A nanobody against a potassium transporter subunit

The surface covered by the binder consisted of a strand, a neighbouring helical stretch and a little adjoining loop, with acidic side chains lying among aromatic and aliphatic ones. It belonged to the peripheral membrane component of a Bacteroidota potassium transporter, possibly a single domain of that protein.

The target sequence was: MAGTDAEVIEFTVPPDARITRGTLRSMDFPKDAIVGGGTREGVPFIATGDTIIKAGDKVVVFTLPTAYDRLTKLFT

The starting nanobody was: QVQLQESGGGLVQAGGSLRLSCAASGSIRIIIQMGWYRQAPGKQRELLASIRLKGSTNYADSVKDRFTISRDNAKNTVYLQINSLKPEDTAVYYCNSWILTPGNKVDQYWGQGTQVTVSS

Co-folded model of the target and the binder:
Amino acid sequence: MAGTDAEVIEFTVPPDARITRGTLRSMDFPKDAIVGGGTREGVPFIATGDTIIKAGDKVVVFTLPTAYDRLTKLFT
Amino acid sequence: QVQLQESGGGLVQAGGSLRLSCAASGSIRIIIQMGWYRQAPGKQRELLASIRLKGSTNYADSVKDRFTISRDNAKNTVYLQINSLKPEDTAVYYCNSWILTPGNKVDQYWGQGTQVTVSS
Repeated sequence: MAGTDAEVIEFTVPPDARITRGTLRSMDFPKDAIVGGGTREGVPFIATGDTIIKAGDKVVVFTLPTAYDRLTKLFT
Repeated sequence: QVQLQESGGGLVQAGGSLRLSCAASGSIRIIIQMGWYRQAPGKQRELLASIRLKGSTNYADSVKDRFTISRDNAKNTVYLQINSLKPEDTAVYYCNSWILTPGNKVDQYWGQGTQVTVSS
């Protein structure tokens, strides 16, 4: 049975993922998740609405379990 | 850690059928998506079918009338039923999955592939 609490989840961004196609502000992000930041080539960053995620990034998302399916559509 | 193991490939006559299986094992919290790809010699790997956590499926146009993906969550296993096989379906078939692990990481995993050979 999946947990019900908010969690911090890290995604590794593959080539051509939908999330890379524009700024975070331009994405139809689920309301029960938010991108906090990540690392790019070992260098940490804090995300803003103007951030553009790139392939290879490790992206940290604060999320409820109910958003997992929608999040993976953006990150795959 | 996480392993995907395909089975069910082999040699089959044109017009025949096979059922491919892919079992996921290891440190798994949630299997978010499982799918099947194939790669024929000299060609690029192509997506055939996928099935997501909530059961929705997607199929490549080239196979949607002949192939069926299904999922047994209790066994962490995905199946691909491949019917009315043609020589052009000859390829290595790969299982793929997006998996949330106990370390709260979501990554993509691949199996090593199973050969399907269709003779005329």

Nothing here was measured, and every structure and outcome was a computed prediction. Numbering ran sequentially along each chain, without an antibody scheme.

At the outset, the nanobody's CDR3 lay along the target strand around E10, CDR1 reached target E7, Y68 and T72, and CDR2 met target D69 and K73. Each candidate was made by mutating the incumbent, the best nanobody so far, and was compared with it.

The first candidate combined L53H in CDR2 with L100P in CDR3, and predicted affinity fell sharply. L53 had only grazed target D69, whereas L100 had rested against target I9 and Y68. No reliable binding arrangement emerged. Proline restricts the backbone and may have distorted the loop, but its effect was not isolated.

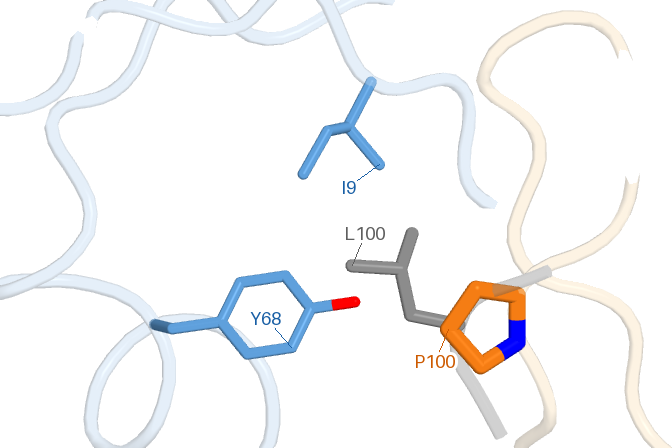
L100P beside target I9 and Y68, with the old side chain gray, the new one orange and target residues blue. Each close-up shows one of several predicted models, with close polar atoms joined by dashes; the text follows the consensus of the predictions, so the two can differ.

Next came R29Y and I30V in CDR1, R52D in CDR2 and D107S in CDR3, which together scored far below the incumbent. R29 had formed a salt bridge with target E7, and R52 another with D69; I30 had touched target Y68, and D107 had brushed T12. The model could not place this variant with confidence. Removing both arginines and putting an acid near D69 plausibly hurt.

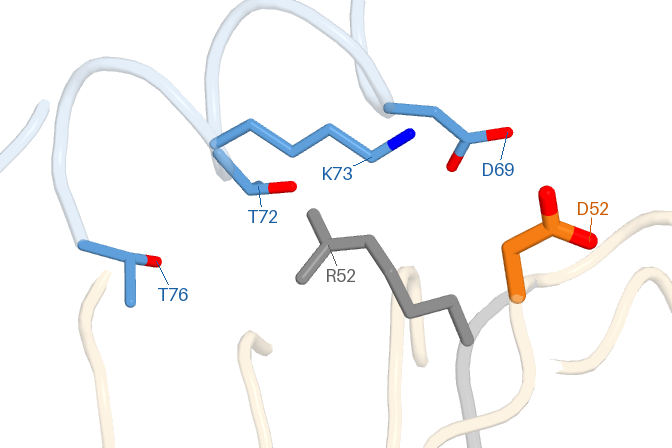
R52D with target D69, T72, K73 and T76.

L100F with K105R, both in CDR3, was predicted to impair binding severely. The leucine against target I9 and Y68 became a bulkier ring, and the lysine paired with target E10 became a larger cation. The pose was uncertain, leaving no new contacts to interpret.

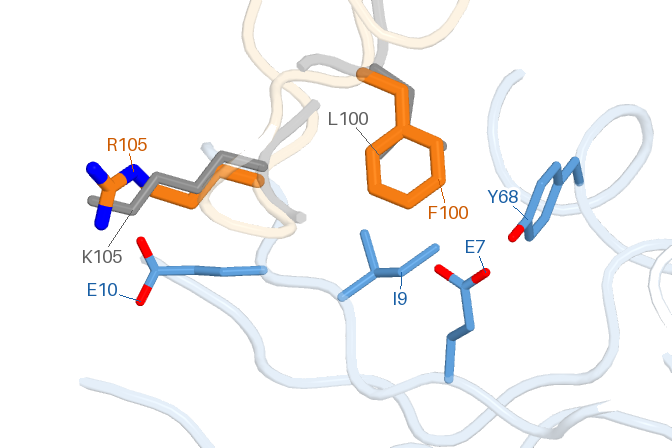
L100F and K105R with target E7, I9, E10 and Y68.

With R52K alone, predicted affinity fell. Lysine still touched target D69 but lost arginine's salt bridge and its hydrogen bond to that residue's backbone, while remaining near the like charge of target K73. Positive charge was apparently no substitute for arginine's reach and hydrogen bonding.

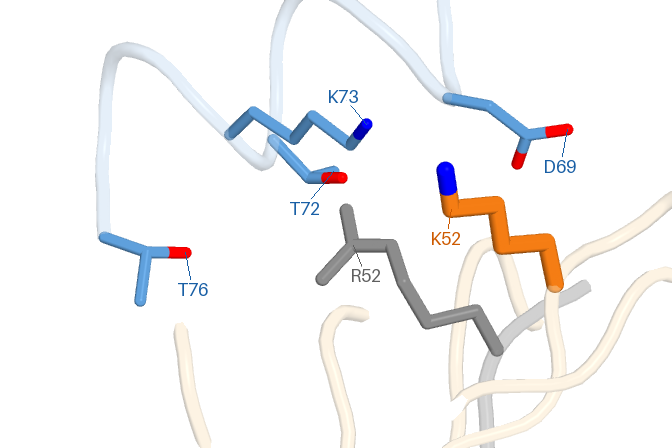
R52K with target D69, T72, K73 and T76.

K105R on its own scored level with the incumbent, which stayed. Arginine kept contact with target E10 without the salt bridge, suggesting that this ion pair mattered little. It also made L100F the likelier culprit in the earlier pair.

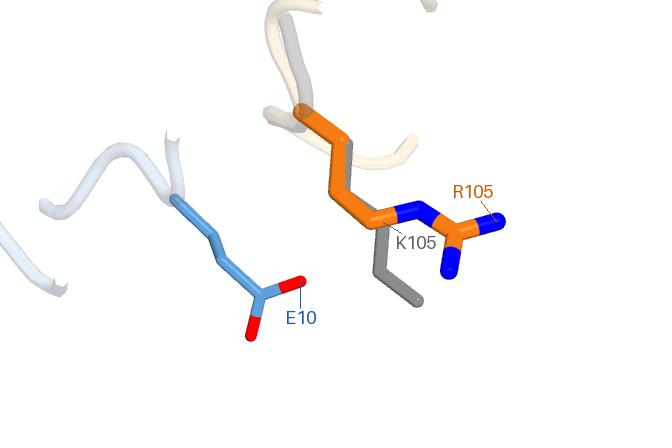
K105R beside target E10.

N104F, in CDR3, was predicted to impair binding. Asparagine had hydrogen bonded to the backbone of target V8, and its own backbone had paired with E10. Phenylalanine instead nestled among target I9, F11, Y68, L71 and T72, with the nanobody in a different pose. The hydrophobic contact seemingly did not repay the lost strand pairing.

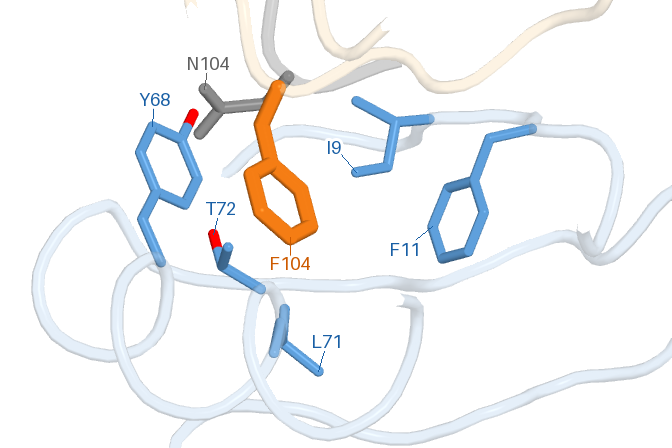
N104F with target I9, F11, Y68, L71 and T72, the old binder laid onto the new pose.

A candidate carrying W98R, K105V, V106D and D107L, all in CDR3, scored far below the incumbent and yielded no trustworthy pose. W98 had covered target P14 and T76, while V106 had touched I9 and F11 and paired with the E10 backbone. Charging these hydrophobic positions may have been costly, although the neighbours facing target E10 and T12 had changed too.

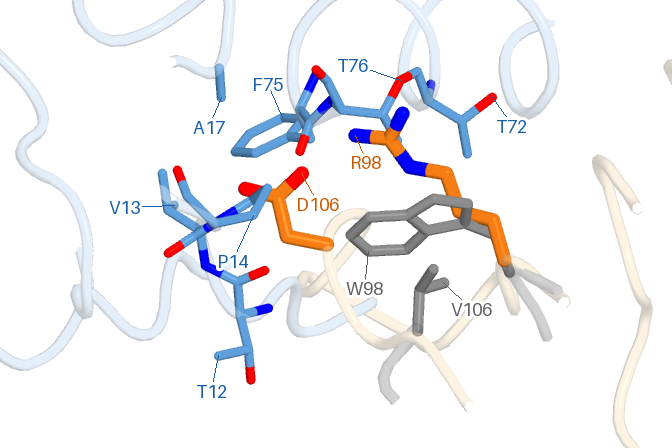
V106D and W98R with target T12, V13, P14, F75 and T76, the variant laid onto the earlier pose.

I30G lowered predicted affinity. Isoleucine had leaned on target Y68, and glycine made no lasting contact. The aromatic ring probably benefited from a nonpolar partner in CDR1.

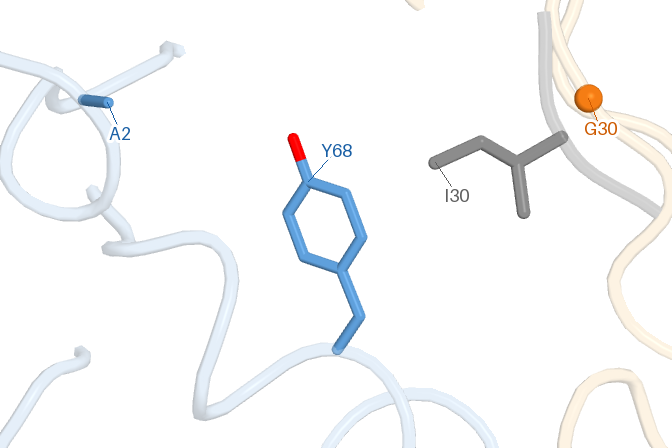
I30G with target A2 and Y68.

V106A was predicted to improve binding and became the incumbent. Alanine gave up target I9 but kept F11, and its backbone now hydrogen bonded to T12 as well as E10. Binder W98 gained contact with target F11 and exchanged its packing against T76 for a hydrogen bond, and N104 gained a hydrogen bond to target E7. Binder I30 and K105 lost packing against Y68 and E10, respectively. The smaller side chain may have let the strands settle closer together.

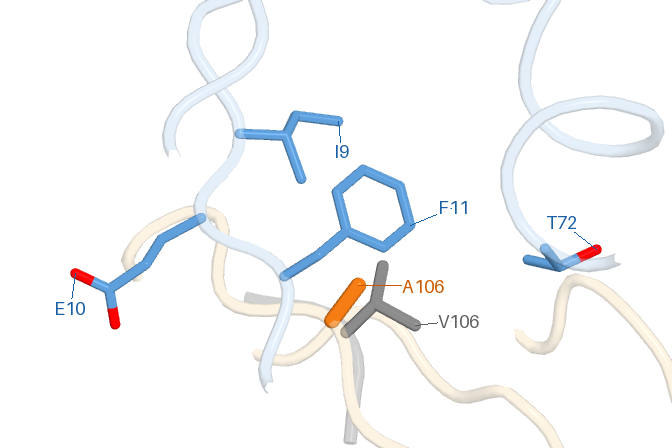
V106A with target I9, E10, F11 and T72.

At the same position, A106D made predicted affinity fall steeply. Alanine's methyl group had sat against target F11, and with aspartate the complex could not be modelled reliably. Burying an acid beside that ring, near the acidic E10, was probably unfavorable.

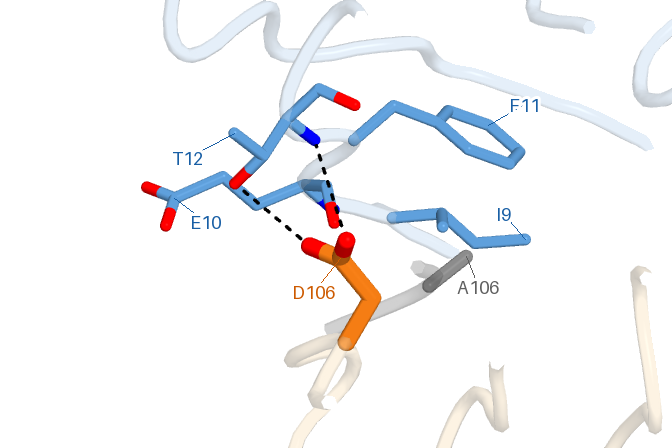
A106D with target I9, E10, F11 and T12.

N104V together with A106K also scored far below the incumbent. Valine could not make asparagine's side-chain hydrogen bonds to target E7 and V8, and lysine brought length and charge to the spot beside F11. With no dependable pose, either mutation could have been responsible.

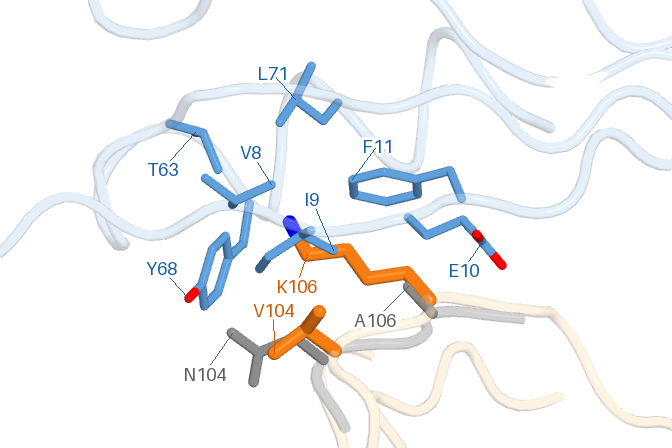
A106K and N104V with target V8, I9, E10 and F11, the variant laid onto the earlier pose.

N104G was predicted to impair binding greatly. Glycine preserved the backbone pairing with target E10 but lost the bonds to E7 and V8 and the contact with I9. Binder I30 and K105 recovered their earlier packing, and W98 traded its hydrogen bond to target T76 back for packing. In this nanobody, the asparagine seemed to anchor the loop.

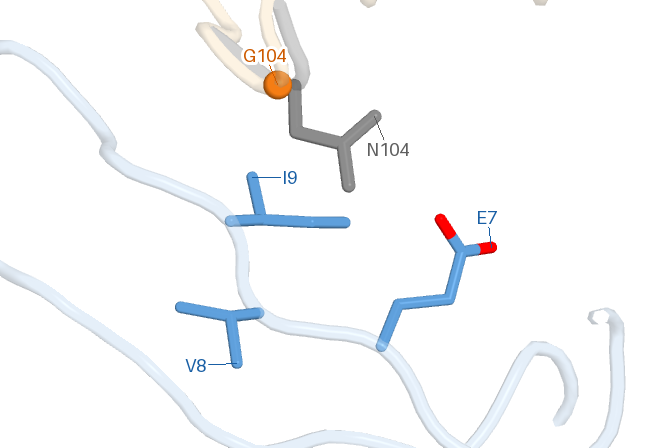
N104G with target E7, V8 and I9.

Predicted affinity rose with Q33Y in CDR1 and D107E in CDR3, and both were carried forward. Neither residue at 33 made steady contact with the target, and glutamate touched target T12 as aspartate had. Binder Q108 newly reached target P14, but the contacts did not reveal which mutation helped.

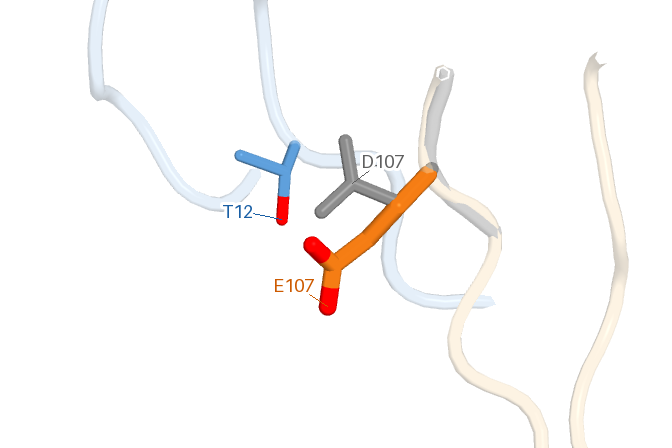
D107E beside target T12.

R52L scored below this new incumbent. Arginine had been touching target D69 and K73 and hydrogen bonding to T72 and the D69 backbone. Leucine retained only the contact with D69, and relief from the charge of K73 apparently did not compensate.

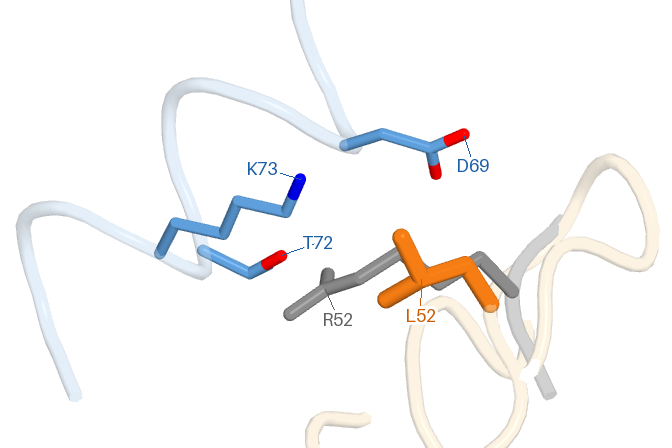
R52L with target D69, T72 and K73.

The next candidate joined I32L, R52L, W98L and E107D across all three loops. It was predicted to improve binding and took over as incumbent. L32 kept target Y68 but released T72, while L52 now lay against D69, T72 and K73. L98 touched target T72 and T76, giving up tryptophan's contacts with F11, P14 and F75 and its hydrogen bond, and D107 hydrogen bonded to T12.

Elsewhere, binder I30, Y33 and K54 gained contact with target Y68, T72 and D69, respectively, while L100 left Y68 and N104 left I9. Since R52L alone had scored lower, the result suggested a joint repacking against the helix.

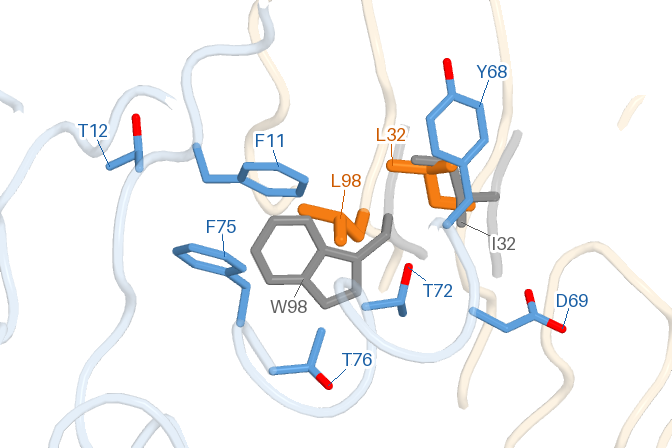
W98L and I32L with target F11, Y68, T72, F75 and T76.

Y33K left predicted affinity essentially unchanged, so tyrosine stayed. Lysine kept the contact with target T72 and added packing and a hydrogen bond at T76. Binder N104 lost its bond to target E7 and Q108 lost P14, perhaps cancelling the gain.

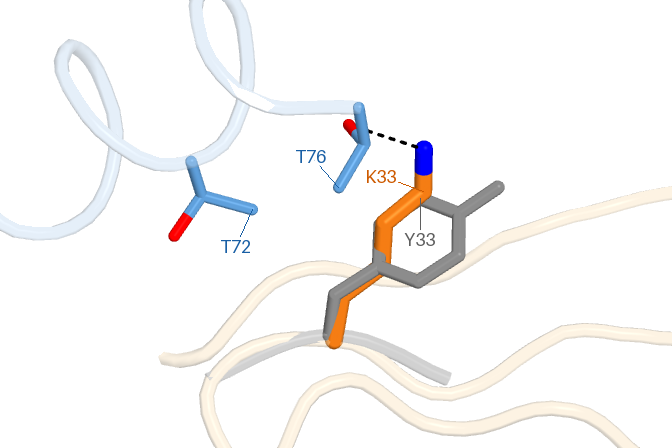
Y33K with target T72 and T76.

The reversion L32I scored far below the incumbent. Both isomers touched target Y68, and the only contact lost was between binder L52 and target K73, which hardly explained so large a drop. Isoleucine's branch next to the backbone may have fitted the repacked interface poorly.

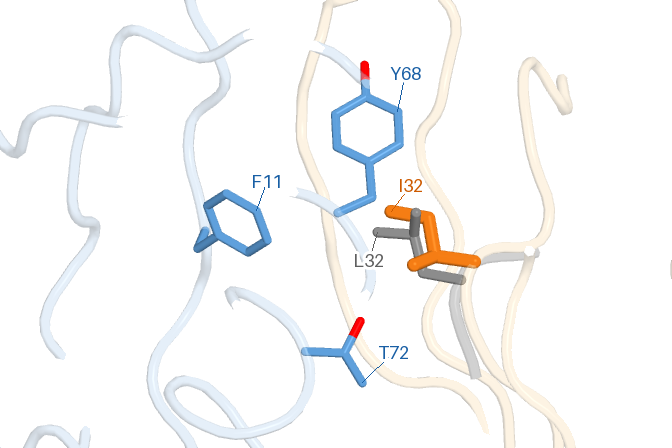
L32I with target F11, Y68 and T72.

N104G, tried on this incumbent, made no appreciable difference to predicted affinity and was not kept. Glycine again lost the bonds to target E7 and V8 while preserving the E10 pairing. The contrast with its earlier cost suggested that the repacked interface relied less on asparagine, which had already lost contact with target I9.

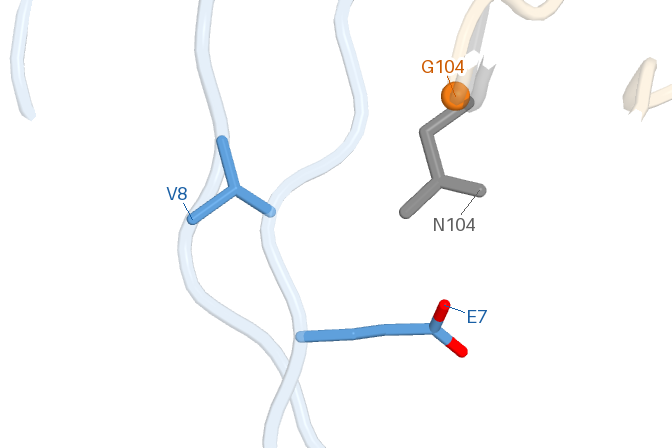
N104G with target E7 and V8.

The best design overall therefore carried I32L, Q33Y, R52L, W98L and V106A. It scored far above the starting nanobody, and its interface was predicted with confidence.

Its sequence was: QVQLQESGGGLVQAGGSLRLSCAASGSIRIILYMGWYRQAPGKQRELLASILLKGSTNYADSVKDRFTISRDNAKNTVYLQINSLKPEDTAVYYCNSLILTPGNKADQYWGQGTQVTVSS

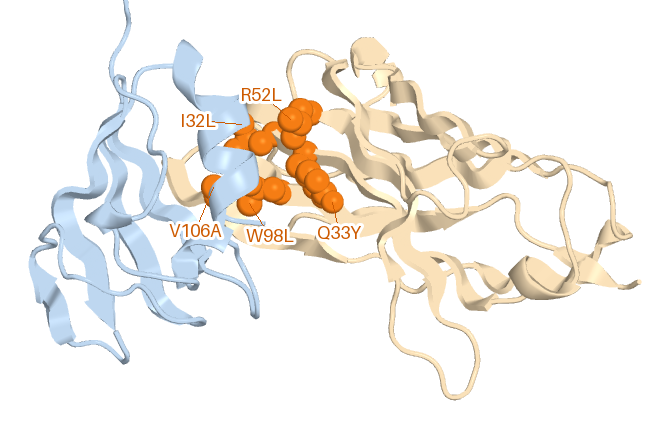
The final complex, with the target pale blue, the binder pale orange and side chains that differ from the start as orange spheres.

Taken together, the predictions favored a CDR3 whose backbone paired with the target strand at E10 and T12. That pairing went best with a small nonpolar residue at binder 106 beside target F11. Asparagine at 104 was the safest choice there, although its importance varied, and leucine at 100 was worth retaining against target I9.

Along the helix, they favored aliphatic side chains: I30 and L32 against target Y68, and L52 and L98 around T72, with those three leucines best adopted together. Binder R29 kept its salt bridge to target E7, while 33 accepted tyrosine or lysine and 105 either basic residue. The things to avoid were charge at 106, a large aromatic at 104, glycine at 30, isoleucine at 32 in the repacked interface, and replacing R52 without accompanying changes.